The target was the nitrogen regulatory protein P-II from Nitrospira, a member of a family of signalling proteins that help control nitrogen metabolism. The binding site lay mostly on helices, with a smaller contribution from loop residues, and the binder was a nanobody.

Target sequence: MKTLIIVARDSMISDLEELLQSNGVKAYTIMSNVMGKGVTGRVFGTFLNPDTNAIIFAVLPPDQADKAVSALQTLHATRKASSCDTPIPLKVFSFPCEEHV

Starting nanobody sequence: QVQLVESGGGLVQAGGSLRLSCAASRRGVFIYAIAWFRQAPGKEREFVAKIIKLFGELTYGDSVKGRFTISRDKGKNTVYLQMDSLKPEDTAVYYCAAGTGFDLSSAEEAFDYWGQGTQVTVSS

Folding the sequences together gives this model.
Amino acid sequence: MKTLIIVARDSMISDLEELLQSNGVKAYTIMSNVMGKGVTGRVFGTFLNPDTNAIIFAVLPPDQADKAVSALQTLHATRKASSCDTPIPLKVFSFPCEEHV
Amino acid sequence: QVQLVESGGGLVQAGGSLRLSCAASRRGVFIYAIAWFRQAPGKEREFVAKIIKLFGELTYGDSVKGRFTISRDKGKNTVYLQMDSLKPEDTAVYYCAAGTGFDLSSAEEAFDYWGQGTQVTVSS
């Protein structure tokens, strides 16, 4: 098994769900409305700046995780090519894990 | 598969405004970009505007920049084209198109799925 962790903005959740589902990921957990601190500062959900961070968490067979990671890497690379040094609010991590229950 | 349904076309006086809608439904594929194209009688299909999902990048054709605005409902595949300061040369069939191949191009070939079109007629 692999654990997949996606760190993004709350405003990106529905589009990320669409991407995951289209790559065969049917089960995942979303933690929304989370505060984060990046290199450029903290993100808080306020009236003037309502967007906050979100985390999508999934435990997947390795082939399914690798497919999802590949799609996310392609998307990130496409954005980086078009965004002159603008930080991209998308981080993707995966690591092997054992599911005990 | 993707189905695209345009609505909001019609007849409008020059200088007027019109808002087009594109409702996209999908099965088993991620829509990366949604765009508007138009085709006037006897002319090639012309790029109007596009929005890249997820990061929200907008691109406009030169002939409509400053007059047309593309937008979408947050987290949905419904896209709008607000057309202001309309001119007779904006008369065309307007098509909604969807791209799934992570392509940044505004050429027709970057878009895999197309709607049936909606007529916009701008009278003098």

Residues are numbered sequentially along each chain, without an antibody numbering scheme. All structures and binding effects described here were model predictions, and experiments might show something different.

On the target, M12, L16, L19, L75 and I88 offered a hydrophobic surface, accompanied by the acidic D15 and E18 and the basic R79. The starting nanobody met this site with all three of its binding loops, CDR1, CDR2 and CDR3, and with framework residues R72, K74 and N77. Each mutation was made in the best design so far, called the working design, and judged against it.

The first design carried E108A in CDR3, where the glutamate had no steady contact with the target. The mutation was predicted to be harmless but brought no gain, so it was not kept. The alanine made no lasting contact either, which suggested that this side chain mattered little to the interface.

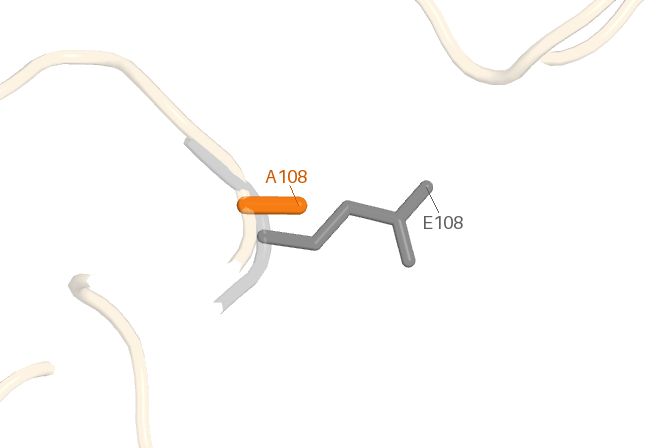
E108A, with the old side chain in gray and the new one in orange; target residues, blue in the close-ups, are too distant to be drawn here. Throughout, dashed lines are the polar contacts of just the one model drawn; the text goes by what most predictions agree on, which may be fewer bonds.

In CDR1, F30K replaced a phenylalanine that rested against target residues E18 and L19. Predicted affinity decreased sharply, and the nanobody could no longer be placed on the target with confidence. A lysine might in principle pair with E18, but its flexible, charged side chain was probably a poor substitute for a ring lying against L19.

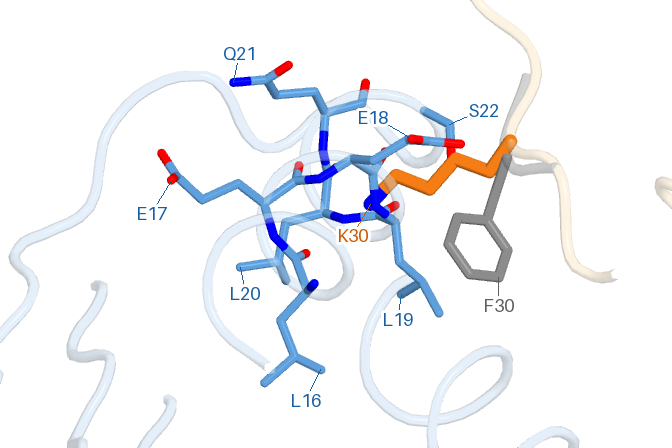
F30K, laid onto the earlier design's pose, with target residues L16 through S22.

F55I altered a CDR2 phenylalanine that touched M12, L75, R79, I88 and P89 of the target. The result was a predicted loss. Isoleucine reached only R79 and I88, so the shorter, branched side chain apparently could not span the patch that the ring had covered.

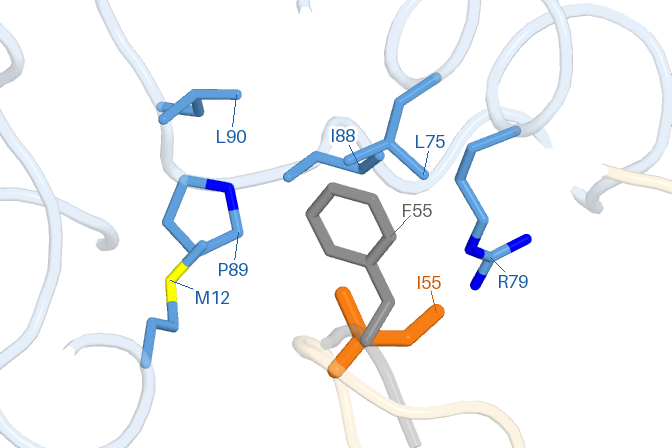
F55I among target residues M12, L75, R79, I88, P89 and L90.

Next door, L54G removed a side chain that lay against target M12, D15, L16 and L75, at a position that also made a backbone hydrogen bond to D15. The modelled interaction got weaker. Glycine kept the hydrogen bond but none of the packing. Elsewhere, binder Y32 gained contact with target T74 and a hydrogen bond to the backbone of A71, and binder F55 reached target L90. Meanwhile, binder I31 lost its backbone hydrogen bond to target E18, and binder F102 left target L75. The new contacts seemingly could not make up for those lost.

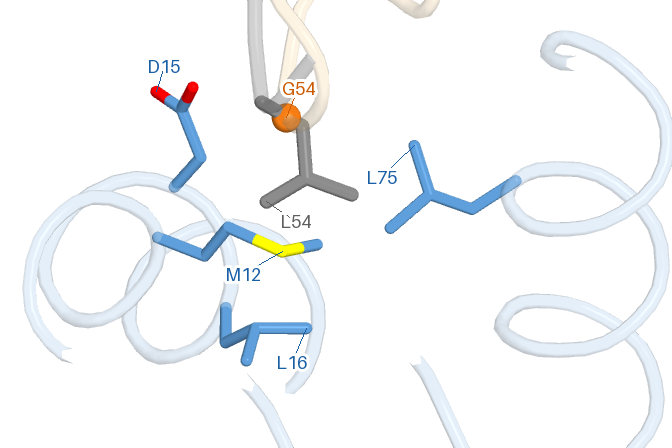
L54G with target residues M12, D15, L16 and L75.

F30M exchanged the CDR1 ring that touched target E18 and L19 for methionine. It was predicted to destabilize the complex severely, and no reliable binding arrangement emerged. Since methionine is nonpolar, hydrophobic character alone appeared insufficient at this position.

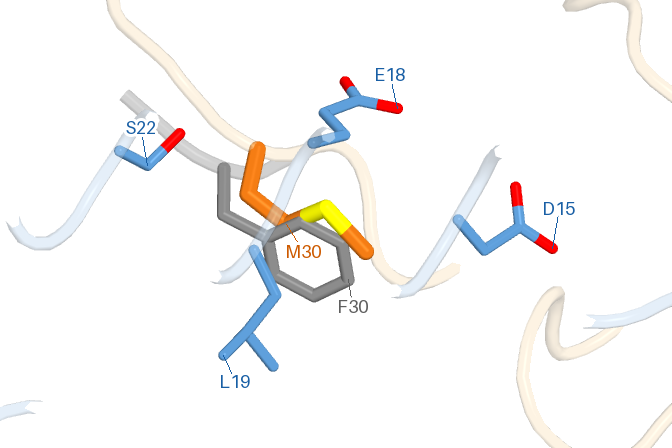
F30M beside target residues D15, E18, L19 and S22.

With F30L, a branched aliphatic side chain took the place of the same ring against target E18 and L19. A large predicted loss followed, again with the nanobody's placement uncertain. The likely requirement was the broad, flat face of phenylalanine, which leucine cannot supply.

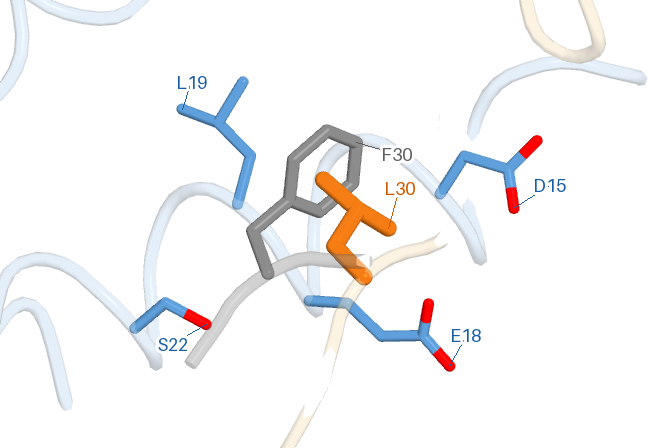
F30L beside target residues D15, E18, L19 and S22.

F55Y added a hydroxyl group to the CDR2 ring lying among target M12, L75, R79, I88 and P89. The mutation was predicted to be harmful. Tyrosine touched all the same residues, so the contacts did not explain the result. One possibility was the cost of drawing a polar hydroxyl out of water into largely nonpolar surroundings.

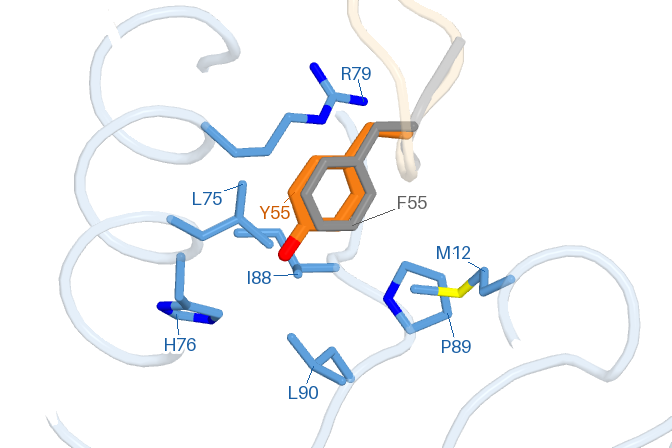
F55Y among target residues M12, L75, H76, R79, I88, P89 and L90.

L54K introduced a positive charge where the binder's leucine contacted target M12, D15, L16 and L75. The modelled interaction became much weaker, leaving no trustworthy structure of the complex. Although D15 offered an opposite charge, the other neighbours were hydrophobic, and burying an ammonium group among them was probably too costly.

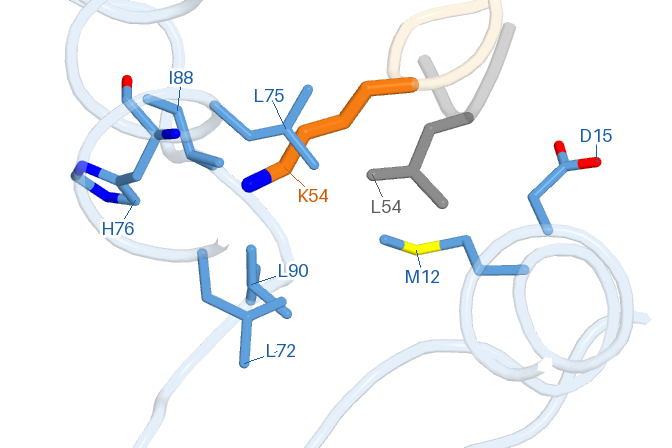
L54K, laid onto the earlier design's pose, with target residues including M12, D15, L72 and L75.

F55S put a small polar residue in place of the ring that covered target M12, L75, R79, I88 and P89. Predicted affinity decreased steeply, and the binding geometry was left in doubt. Serine presumably gave up even the partial hydrophobic coverage that isoleucine had provided. The starting sequence was still the working design.

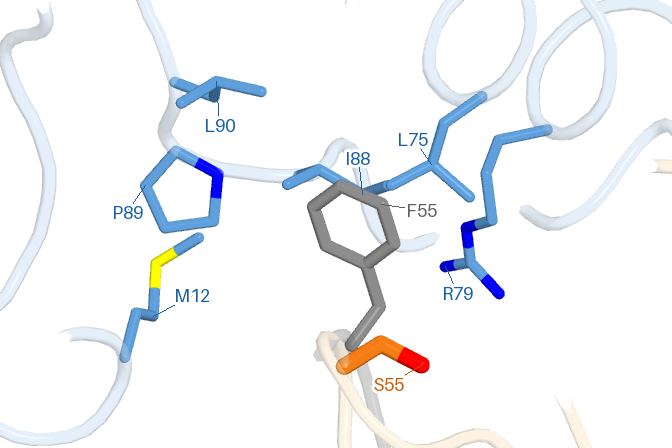
F55S among target residues M12, L75, R79, I88, P89 and L90.

In CDR3, D103T changed an aspartate that made no persistent contact with the target. This mutation was predicted to be helpful, and it entered the working design. The threonine only grazed target T78, while binder F55 picked up a contact with target L90. These small changes did not clearly account for the gain. Removing a charge between binder F102 and L104, both of which lay against the target, may have helped the loop settle.

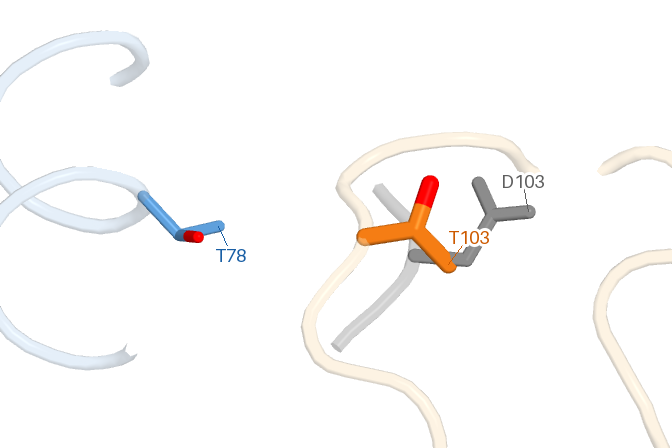
D103T with target residue T78.

On that background, L54I moved the branch point of the side chain that touched target M12, D15, L16 and L75. Predicted affinity increased, and the mutation was carried forward with D103T. Isoleucine kept those packing partners, although the backbone hydrogen bond to D15 disappeared. Binder K53 went from simply touching D15 to forming a salt bridge with it, and binder F55 lost its contact with target L90. Branching nearer the backbone may have adjusted the loop to favor the charge pair while keeping the hydrophobic surface covered.

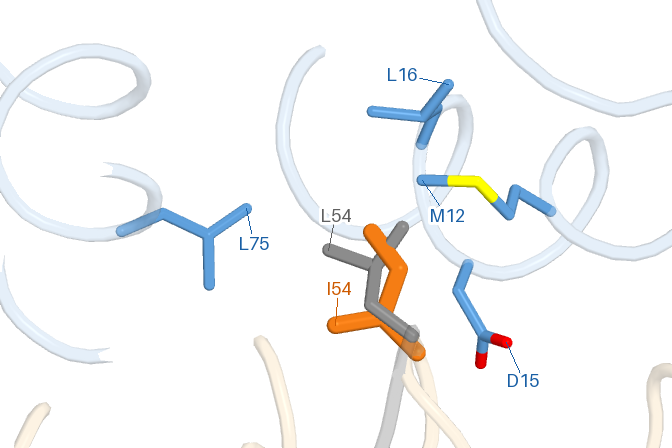
L54I with target residues M12, D15, L16 and L75.

F55L replaced the neighbouring ring, which now contacted target M12, L75, R79 and I88. It was predicted to destabilize the complex, and phenylalanine stayed. Leucine retained only the contact with I88. Like isoleucine at this position, it seemed to lack the reach needed for M12 and L75.

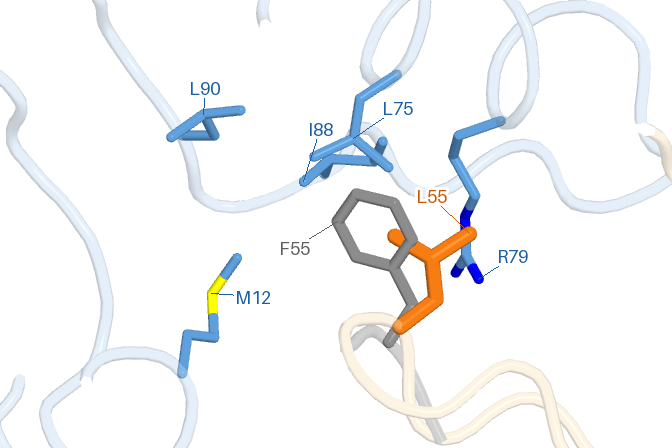
F55L among target residues M12, L75, R79, I88 and L90.

F30L was then made in the updated working design, where the phenylalanine lay against target D15 as well as E18 and L19. Once more the predicted loss was large, and no dependable bound arrangement was found. The gains in the other loops had apparently not relieved the need for this ring.

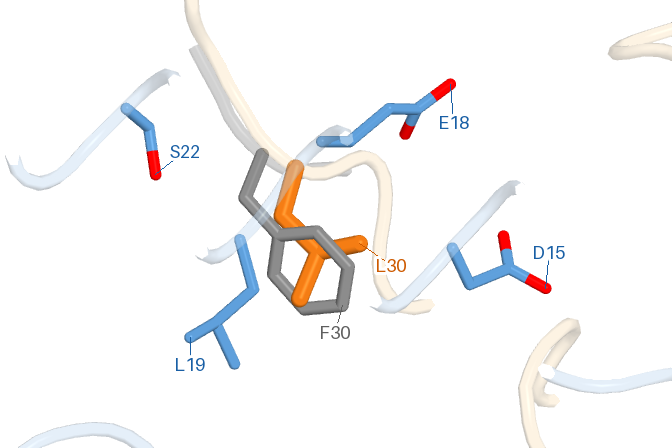
F30L in the D103T/L54I background, with target residues D15, E18, L19 and S22.

R26K swapped one basic residue for another in CDR1, where the arginine leaned on target E18 and formed a salt bridge with it. Predicted affinity was essentially unchanged, and the working design kept arginine. Lysine reproduced both interactions, suggesting that a positive charge on a long side chain was enough to fill this role.

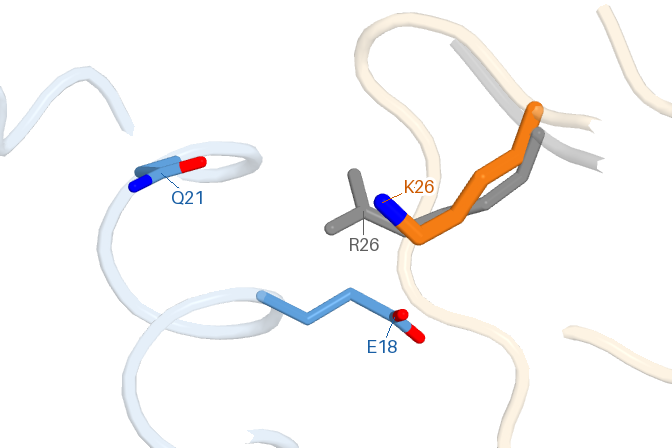
R26K with target residues E18 and Q21.

F30I placed a side chain branched close to the backbone where the CDR1 ring met target D15, E18 and L19. The mutation was predicted to be very harmful, and the nanobody's position on the target became uncertain. With methionine, leucine and isoleucine all giving large predicted losses, the size and flatness of the aromatic ring looked more important than hydrophobicity as such.

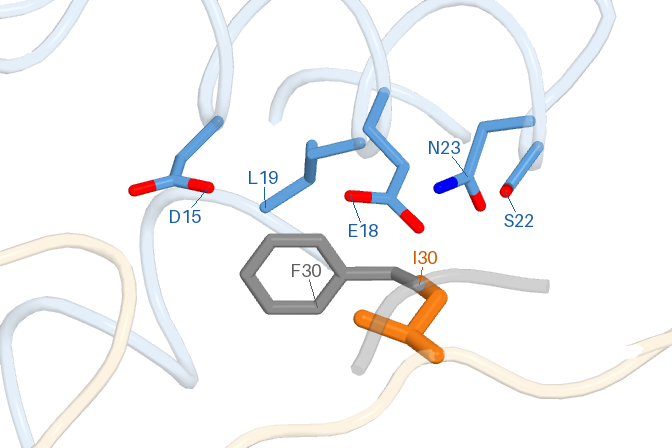
F30I beside target residues D15, E18, L19, S22 and N23.

Nearby, G28H added a side chain where glycine only brushed target S22. The modelled interaction got neither appreciably stronger nor weaker, so glycine was retained. Histidine had the same glancing contact with S22. This position at the rim seemed to have room for a larger residue but little to offer it.

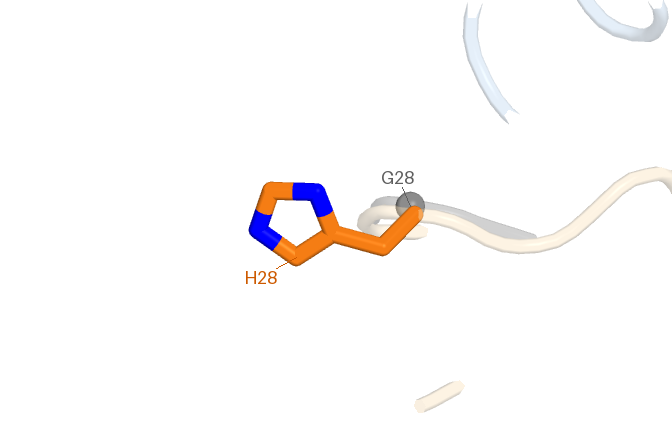
G28H, with no target residue near enough to be drawn.

E57D shortened an acidic CDR2 side chain by one methylene group. In the working design the glutamate formed a hydrogen bond to target S82, though it no longer had its starting contacts with target R79. The mutation was predicted to stabilize the complex and joined the working design. Aspartate gave up the bond to S82, lay against R79 and formed a salt bridge with it. The shorter side chain probably held its carboxylate in a better position for the arginine, with less flexibility to lose on binding.

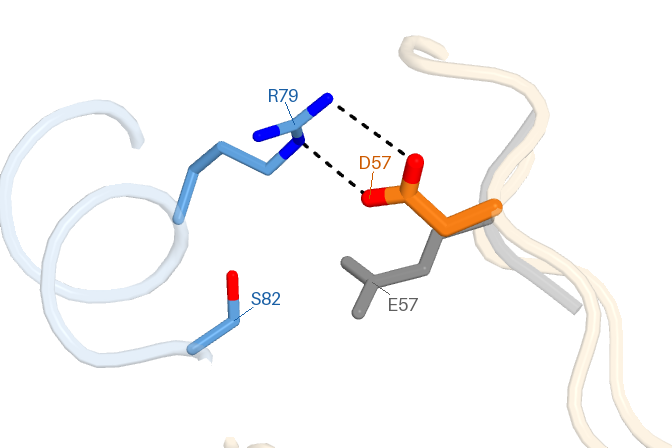
E57D with target residues R79 and S82.

I54R brought a long, basic side chain to the CDR2 position where isoleucine sat among target M12, D15, L16 and L75. Predicted affinity decreased greatly, and the complex could not be modelled with any certainty. As with lysine, the chance of pairing with D15 probably did not repay the cost of pushing a charge into a hydrophobic patch. Isoleucine was retained.

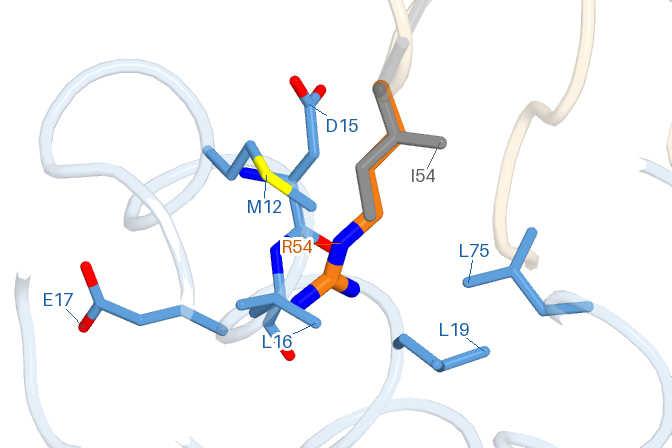
I54R, laid onto the earlier design's pose, with target residues M12, D15, L16, E17, L19 and L75.

In CDR3, F102L replaced a ring that rested on target A71, T74 and L75. The outcome was a predicted loss, and the working design kept phenylalanine. Leucine still touched T74 and L75 but fell short of A71, so it likely covered too little of the helical surface.

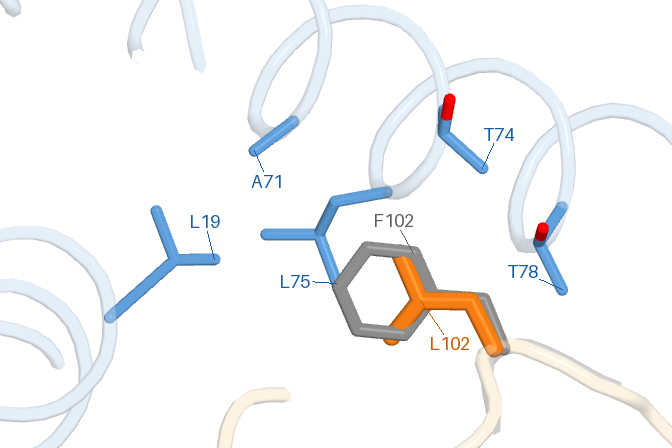
F102L with target residues L19, A71, T74, L75 and T78.

The best design overall therefore carried L54I/E57D/D103T. Its modelled interaction was far stronger than that of the starting nanobody, and its interface was predicted with confidence.

Final nanobody sequence: QVQLVESGGGLVQAGGSLRLSCAASRRGVFIYAIAWFRQAPGKEREFVAKIIKIFGDLTYGDSVKGRFTISRDKGKNTVYLQMDSLKPEDTAVYYCAAGTGFTLSSAEEAFDYWGQGTQVTVSS

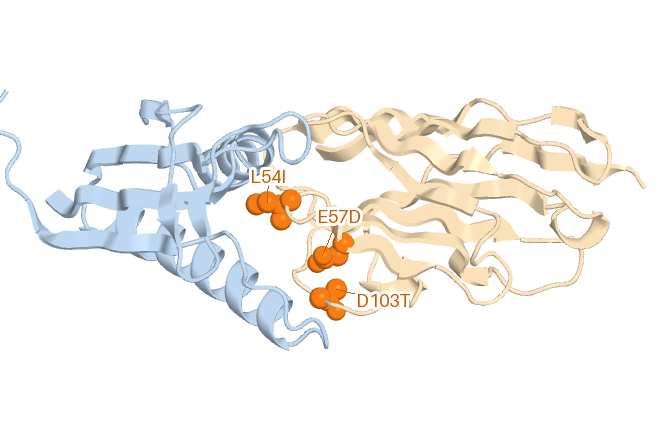
The whole final complex, with the target in pale blue, the binder in pale orange and the side chains changed by L54I/E57D/D103T as orange spheres.

For this target, the predictions favored a binder built around closely fitted hydrophobic side chains. Binder position 30 needed phenylalanine against target D15, E18 and L19, and every replacement tried there brought a large predicted loss. Position 54 favored a branched aliphatic residue among target M12, L16 and L75, with isoleucine ahead of leucine. Phenylalanine was also preferred at position 55, spanning target M12, L75, R79 and I88, and at position 102, over target A71, T74 and L75.

Around this core, the favored design matched the target's charges. Binder R26, K53 and R72 faced the acidic pair D15 and E18, with lysine about as good as arginine at position 26, while aspartate at position 57 met target R79. Threonine was preferred to aspartate at binder position 103, and the mutations tried at 28 and 108 made little difference. The predictions argued against exchanging the contacting phenylalanines for aliphatic residues, placing a positive charge at 30 or 54, removing the side chain at 54, or introducing a hydroxyl at 55.